# Mutating a minibinder against a BsuPI domain protein

The binder covered a patch of strands and loops where charged side chains lay beside hydrophobic ones and an exposed stretch of backbone. This surface belonged to an intracellular proteinase inhibitor BsuPI domain-containing protein from Halobacteria. All structures and binding effects described here were computed, not measured.

Target sequence: MALEGRLDATVSSDAAGSDTVALAFTVRNEGSETETLRFSDACKAEFVVQEEGREVWRYTDGRMFAQMLSAEELDPDEETTYEAAWEEPQSGEFTVVAELQARETTCEARTELTV

Starting binder, 67 residues: HLTLAERIALQLIAEDMGPDGSITKPELIRLIIRKRREGASREVIRFMIRLLRQMIEENLRDRARRQ

Here is the predicted structure of the unmutated complex.
């Protein structure tokens, strides 16, 4: 496994008292060879929030993505970060899962979140 | 196999997508309203509304499966 993932989740509030969870999924190439990440559309990472194993939110729900092919190269020790936001989250304790959406390569990270 | 109106609608949507390459339901609603005021053809608006309906229907099915 050449890729290692890290997921950061941060709760913030705006002036109106609405909360948002900022999600940052960082993928790092820990191997010795350049990795090529190939994507079928603009969605490069998926994010899911779970409460006691049940999905309560998914980043791709209610979104339409540009249909474009792309590729990113990660040299050894290089990293890239994918971001999303969970707006108006429910209160509770959650597990957040992020997954790279590259065609031939997998990378996943998890983190715990209290809202 | 896309009509001209469909190509125009998809181009307008693509131009309104954010830096993450996506558009949400509220954003598409606002785009439809704006383009209607700007005089976009009835066929273009109808197709945009069809896409919005698809997004809503997919969202409801996905939530039902996950619930």
């Amino acid at each position: 496994m050449a890729l290692e993932g890290r997921l950061d989740a941060t709760v913030s509030s705006d002036a109106a008292g609405s909360d948002t969870v900022a999600l940052a999924f960082t993928v790092r190439n820990e191997g010795s060879e350049t990795e090529t990440l190939r994507f079928s559309d603009a969605c490069k990472a998926e994010f899911v929030v779970q409460e006691e194993g049940r999905e309560v939110w998914r980043y791709t729900d209610g979104r339409m993505f540009a249909q474009m092919l792309s590729a990113e190269e990660l040299d050894p020790d290089e990293e890239t970060t994918y971001e999303a936001a969970w707006e108006e989250p429910q209160s509770g304790e959650f597990t957040v899962v992020a997954e790279l959406q590259a065609r031939e390569t997998t990378c996943e990270a998890r983190t715990e979140l209290t809202v | 196999h896309l009509t001209l109106a469909e190509r125009i609608a998809l181009q307008l949507i693509a131009e309104d997508m954010g830096p993450d390459g996506s558009i949400t339901k509220p954003e598409l609603i606002r785009l439809i309203i704006r383009k209607r005021r700007e005089g976009a053809s009835r066929e273009v608006i109808r197709f945009m509304i069809r896409l919005l309906r698809q997004m809503i229907e997919e969202n409801l099915r996905d939530r039902a499966r996950r619930q």

Binder residues G21, I23 and K25, in and around a short strand, formed backbone hydrogen bonds with target A66, M64 and G62, respectively. The binder's third helix lay against target R63 and M64 and extended toward E55 and D61. Each mutant was made from the incumbent, the best design up to that point.

## M17→R + D62→E

M17→R + D62→E was predicted to be damaging, and the starting design stayed. The binder's loop methionine had rested on target M64, F65 and A66, while D62 in the third helix sat near target D61. The mutant could not be placed reliably. Arginine may have suited the hydrophobic patch poorly, and glutamate preserved the negative charge facing an acidic surface.

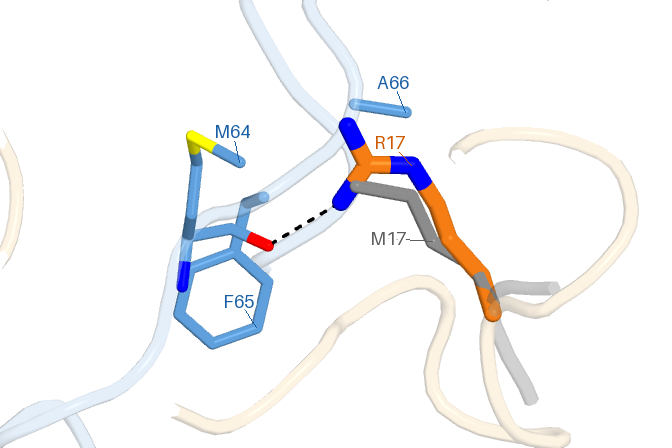
M17→R is shown with the old side chain gray, the new one orange, and target M64, F65 and A66 blue. In every panel, a dashed line is a polar contact in that particular model; the discussion ignores those that don't recur across predictions.

## I23→Y + R66→Y

I23→Y + R66→Y gave a large predicted loss and was discarded. Binder I23 had paired with the backbone of target M64, and R66, near the end of the third helix, had formed salt bridges with target E55 and D61. No dependable complex emerged, so crowding at the strand and loss of charge pairing remained only possible causes.

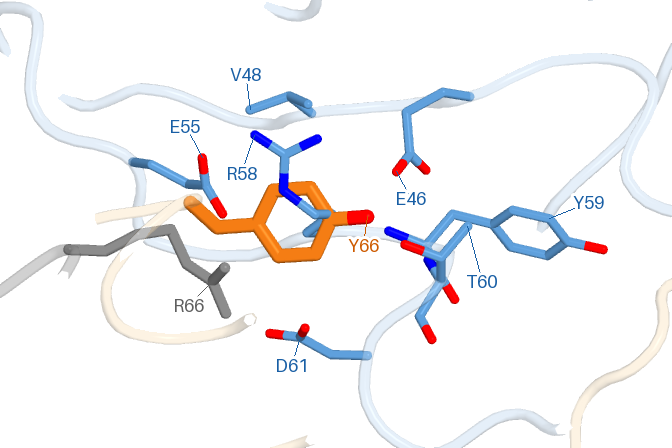
R66→Y is overlaid on the incumbent's pose, near target residues including E55, R58 and D61.

## T24→K + K25→I

The T24→K + K25→I mutant was expected to be a much stronger binder and became the incumbent. At the start of the second helix, I25 kept the backbone hydrogen bond to target G62 and also packed against that residue, as binder N59 now did. Glycine leaves its backbone exposed, which plausibly suited a hydrophobic neighbor. K24 still leaned on target R63, despite their like charges. The contributions of the two mutations were not separated.

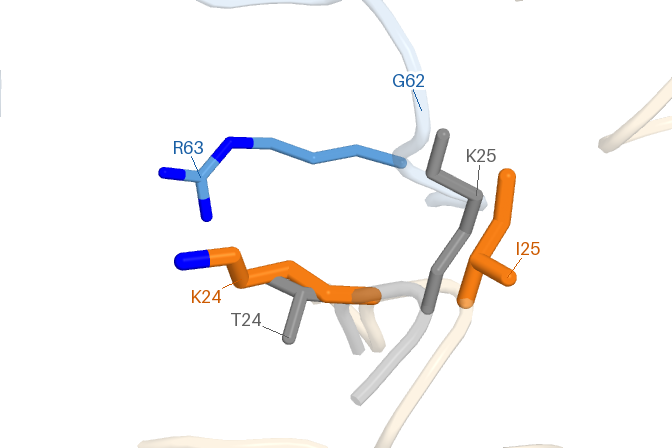
T24→K + K25→I is shown with target G62 and R63.

## D20→G + I25→S

D20→G + I25→S was predicted to be severely damaging and was not kept. In the binder's loop, glycine removed the carboxylate that had engaged target Y59 and R63, while serine replaced the hydrophobic group lying on target G62. The mutant's position was uncertain, but a looser loop and poorer packing could both have contributed.

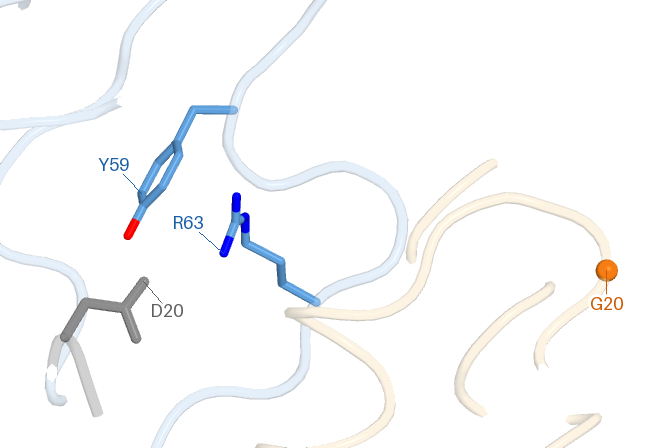
D20→G is overlaid on the incumbent's pose, beside target Y59 and R63.

## M17→W + L51→F

With M17→W + L51→F, a much weaker binder was expected, and the incumbent stood. Both original side chains, one in the loop and one in the third helix, had touched target M64. Larger aromatic groups may have crowded that methionine, although no trustworthy model was available to show it.

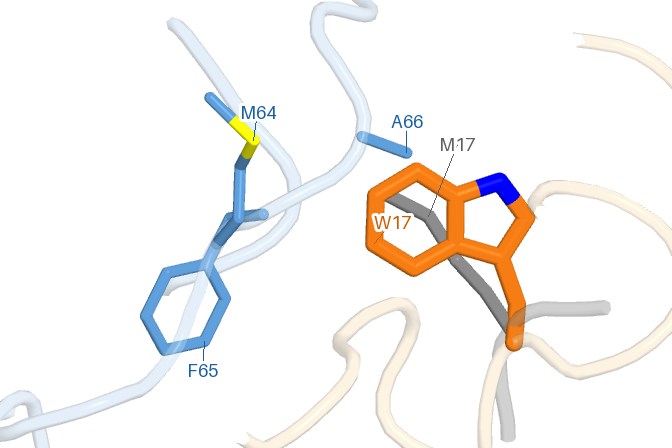
M17→W is shown with target M64, F65 and A66.

## L28→Y + D62→N

L28→Y + D62→N brought a large predicted loss and was set aside. In the second helix, L28 had only grazed target M64, whereas tyrosine pressed against it. N62 made no lasting target contact. The binder shifted, its own R63 gaining a salt bridge to target D61 while its N59 left target G62. The new contacts apparently did not compensate for the altered fit.

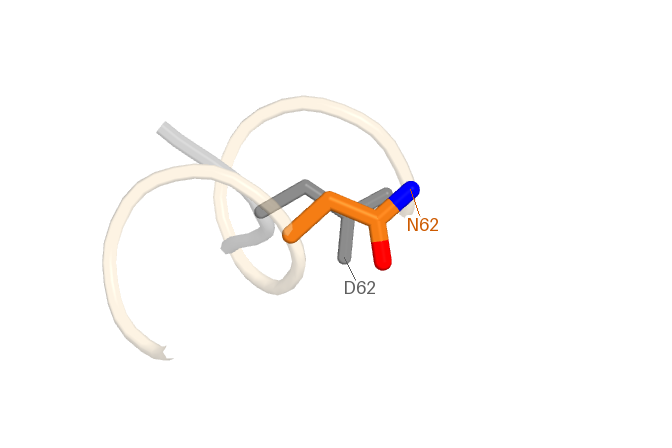
D62→N is shown with the old binder overlaid on the new pose and no target residue near enough to draw.

## K24→T + D62→Y

K24→T + D62→Y was predicted to be advantageous, and both mutations were carried forward. Restoring T24 removed a positive charge beside target R63, and Y62 removed a negative one beside target D61. The tyrosine lay across target E55, R58 and D61, hydrogen bonding to E55 and the backbone of R58. Binder N59 gained a hydrogen bond to target D61, while R66 traded its salt bridges for a hydrogen bond to the backbone of target V56. Less repulsion and broader packing were both plausible benefits.

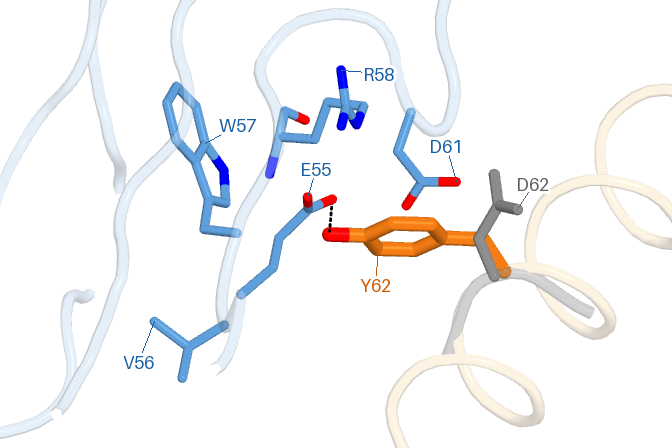
D62→Y is shown with target E55, V56, W57, R58 and D61.

## D20→S + R66→L

D20→S + R66→L yielded a predicted gain and became the incumbent. S20 gave up the hydrogen bond to target Y59 and the salt bridge to target R63, and merely brushed the surface. L66 stayed against target E55 and V56 without arginine's hydrogen bond, and binder M17 lost touch with target M64. These lost contacts did not explain the improvement.

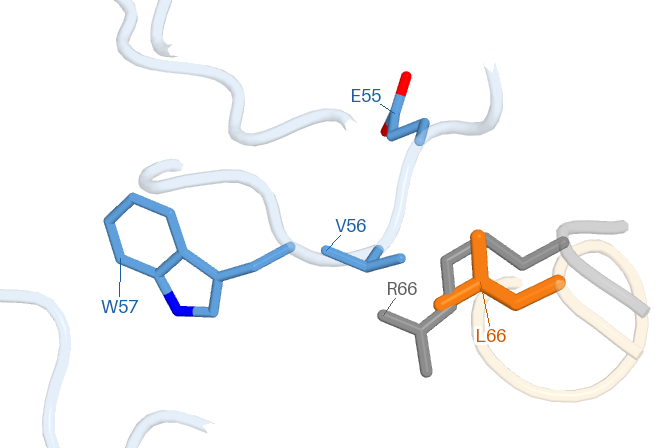
R66→L is shown with target E55, V56 and W57.

## I23→T + T24→E

I23→T + T24→E was predicted to be highly damaging and was dropped. These strand residues had lain against target M64 and R63, respectively. Glutamate might in principle have paired with the arginine, but the mutant found no convincing position. A smaller, polar residue at 23 may have supported the strand less well.

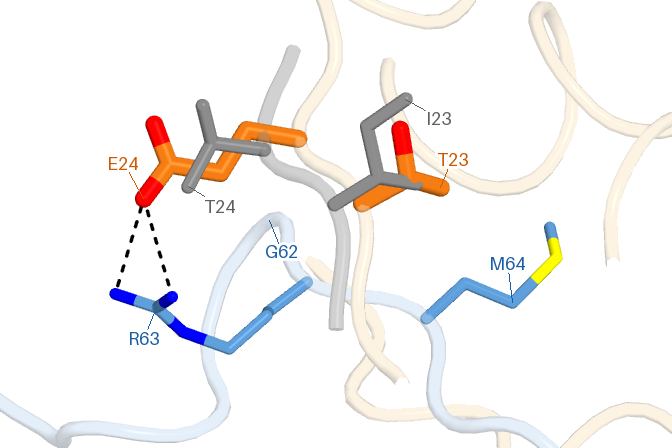
I23→T + T24→E is shown with target G62, R63 and M64.

## I23→V + Y62→F

The I23→V + Y62→F mutant was expected to be a far weaker binder, leaving the incumbent in place. V23 retained the contacts with target M64. F62 still met target R58 and D61 but, lacking the hydroxyl, lost tyrosine's hydrogen bonds and no longer touched E55. That loss offered one explanation, although the shorter valine could also have mattered.

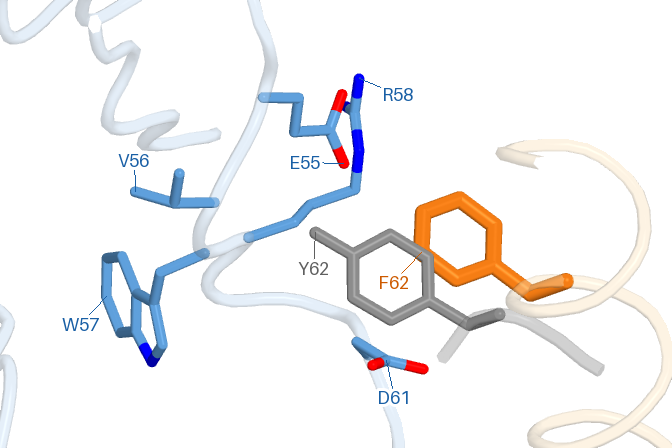
Y62→F is shown with target E55, V56, W57, R58 and D61.

## G21→F + I23→F

For G21→F + I23→F the predicted loss was large, and neither mutation was retained. The backbone hydrogen bonds survived, and F21 reached from the loop to target M68. However, binder M17 separated from target F65, and I25 stopped packing against target G62, suggesting that the rings disturbed their neighbors.

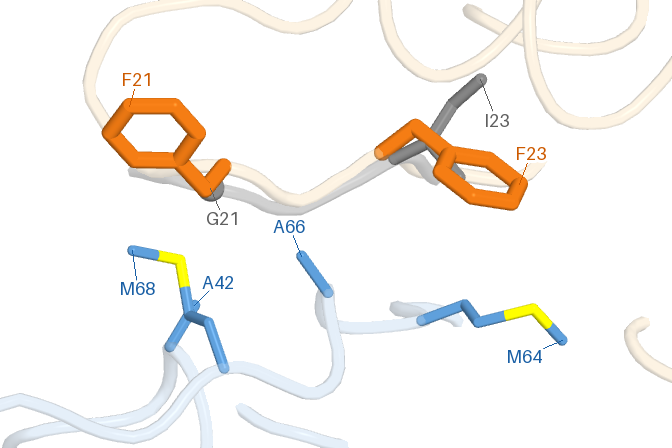
G21→F + I23→F is shown with target A42, M64, A66 and M68.

## S22→F + I23→L

S22→F + I23→L was predicted to be strongly damaging and was rejected. In the strand, F22 still touched target R63 and F65 but could not reproduce serine's hydrogen bond to the arginine. L23 kept its backbone bond to target M64 but lost the packing there. Both polarity and side-chain shape may have mattered.

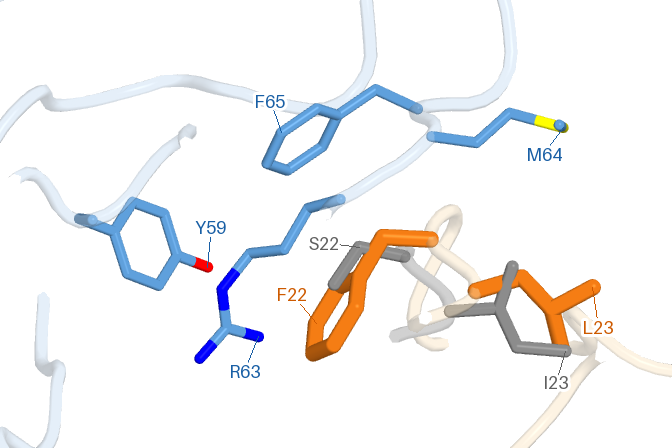
S22→F + I23→L is shown with target Y59, R63, M64 and F65.

## N59→S + Y62→R

With N59→S + Y62→R, a stronger binder was expected, and this mutant took over as incumbent. In the third helix, S59 preserved the hydrogen bond to target D61. R62 gave up tyrosine's hydrogen bonds but formed a salt bridge with D61, as did the binder's R63. This charge pairing seemingly outweighed the nearby positive charge of target R58 and the lost contact between binder L66 and target V56.

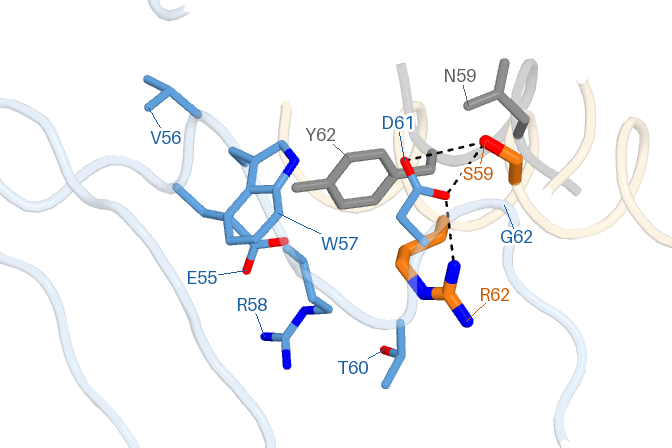
N59→S + Y62→R is shown with target residues including E55, R58, D61 and G62.

## S22→I + I23→V

S22→I + I23→V produced a large predicted loss, so the incumbent was kept. I22 remained against target R63 and F65 without serine's hydrogen bond. V23 held its backbone bond and, along with binder M17, gained packing against target M64. The missing hydroxyl was a possible cause, but valine had also appeared in an earlier large loss.

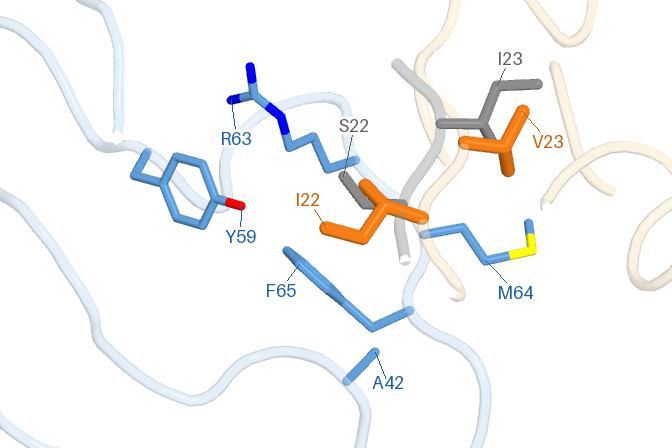
S22→I + I23→V is shown with target A42, Y59, R63, M64 and F65.

## S22→T + R62→N

S22→T + R62→N was predicted to be damaging and was not adopted. T22 hydrogen bonded to the backbone of target M64, whereas serine had bonded to target R63. N62 scarcely reached target D61. Either the redirected bond or the lost salt bridge could have been responsible.

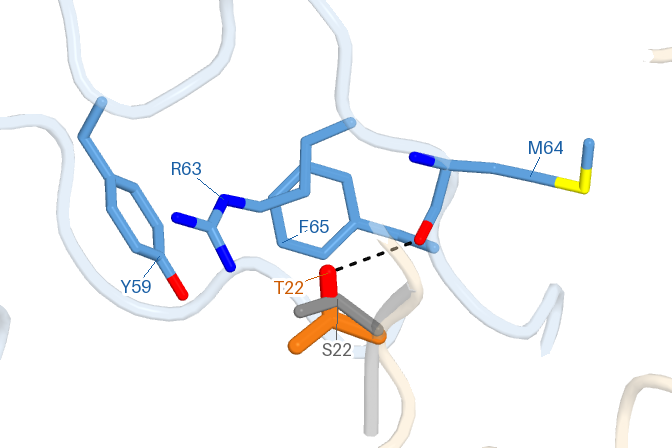
S22→T is shown with target Y59, R63, M64 and F65.

## S20→D + R62→S

The S20→D + R62→S mutant was expected to be a weaker binder and did not replace the incumbent. D20 recovered its bonds to target Y59 and R63, but S62 made no stable contact where arginine had met target R58 and D61. The restored loop contacts apparently could not offset that loss.

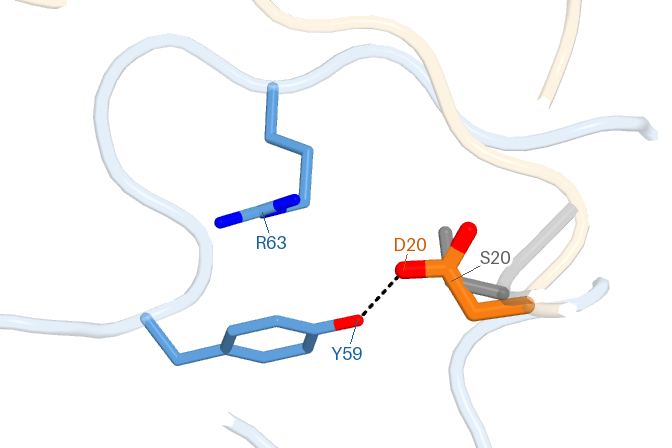
S20→D is shown with target Y59 and R63.

## D20→S + K25→I + N59→S + D62→R + R66→L

The best design carried these five mutations and was expected to be a much stronger binder than the starting design. Its interface was modelled with confidence.

Final sequence: HLTLAERIALQLIAEDMGPSGSITIPELIRLIIRKRREGASREVIRFMIRLLRQMIEESLRRRARLQ

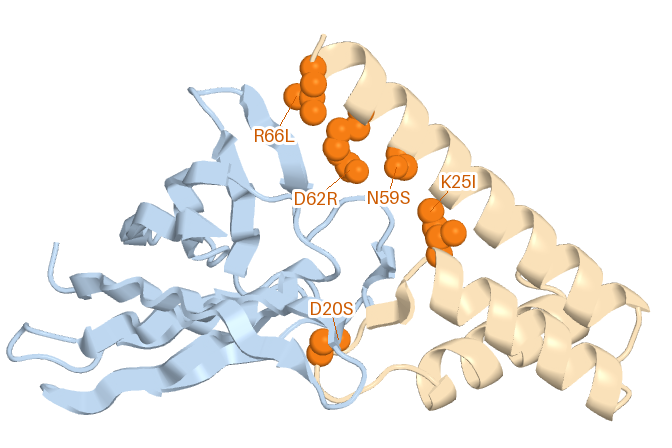
The final complex is shown with the target pale blue, the binder pale orange, and side chains that differ from the start as orange spheres.

## What the target wanted from a binder

The predictions favored backbone pairing from binder positions 21, 23 and 25 to target A66, M64 and G62. The preferred side chains were glycine at 21, a small hydrogen-bonding serine at 22, isoleucine at 23 and 25, and uncharged threonine at 24. Binder M17 and M55 supplied flanking hydrophobic contacts.

Along the third helix, the predictions favored a hydrogen bond from position 59 to target D61 and a long side chain at 62 capable of polar bonds, with arginine in the best design, supported by binder R63. Serine at 20 and leucine at 66 served without salt bridges.

Aromatic bulk around target M64 and short or acidic residues at 62 were disfavored, and every replacement of I23 accompanied a large predicted loss. Because mutations always came in pairs, each single-position preference remained an inference.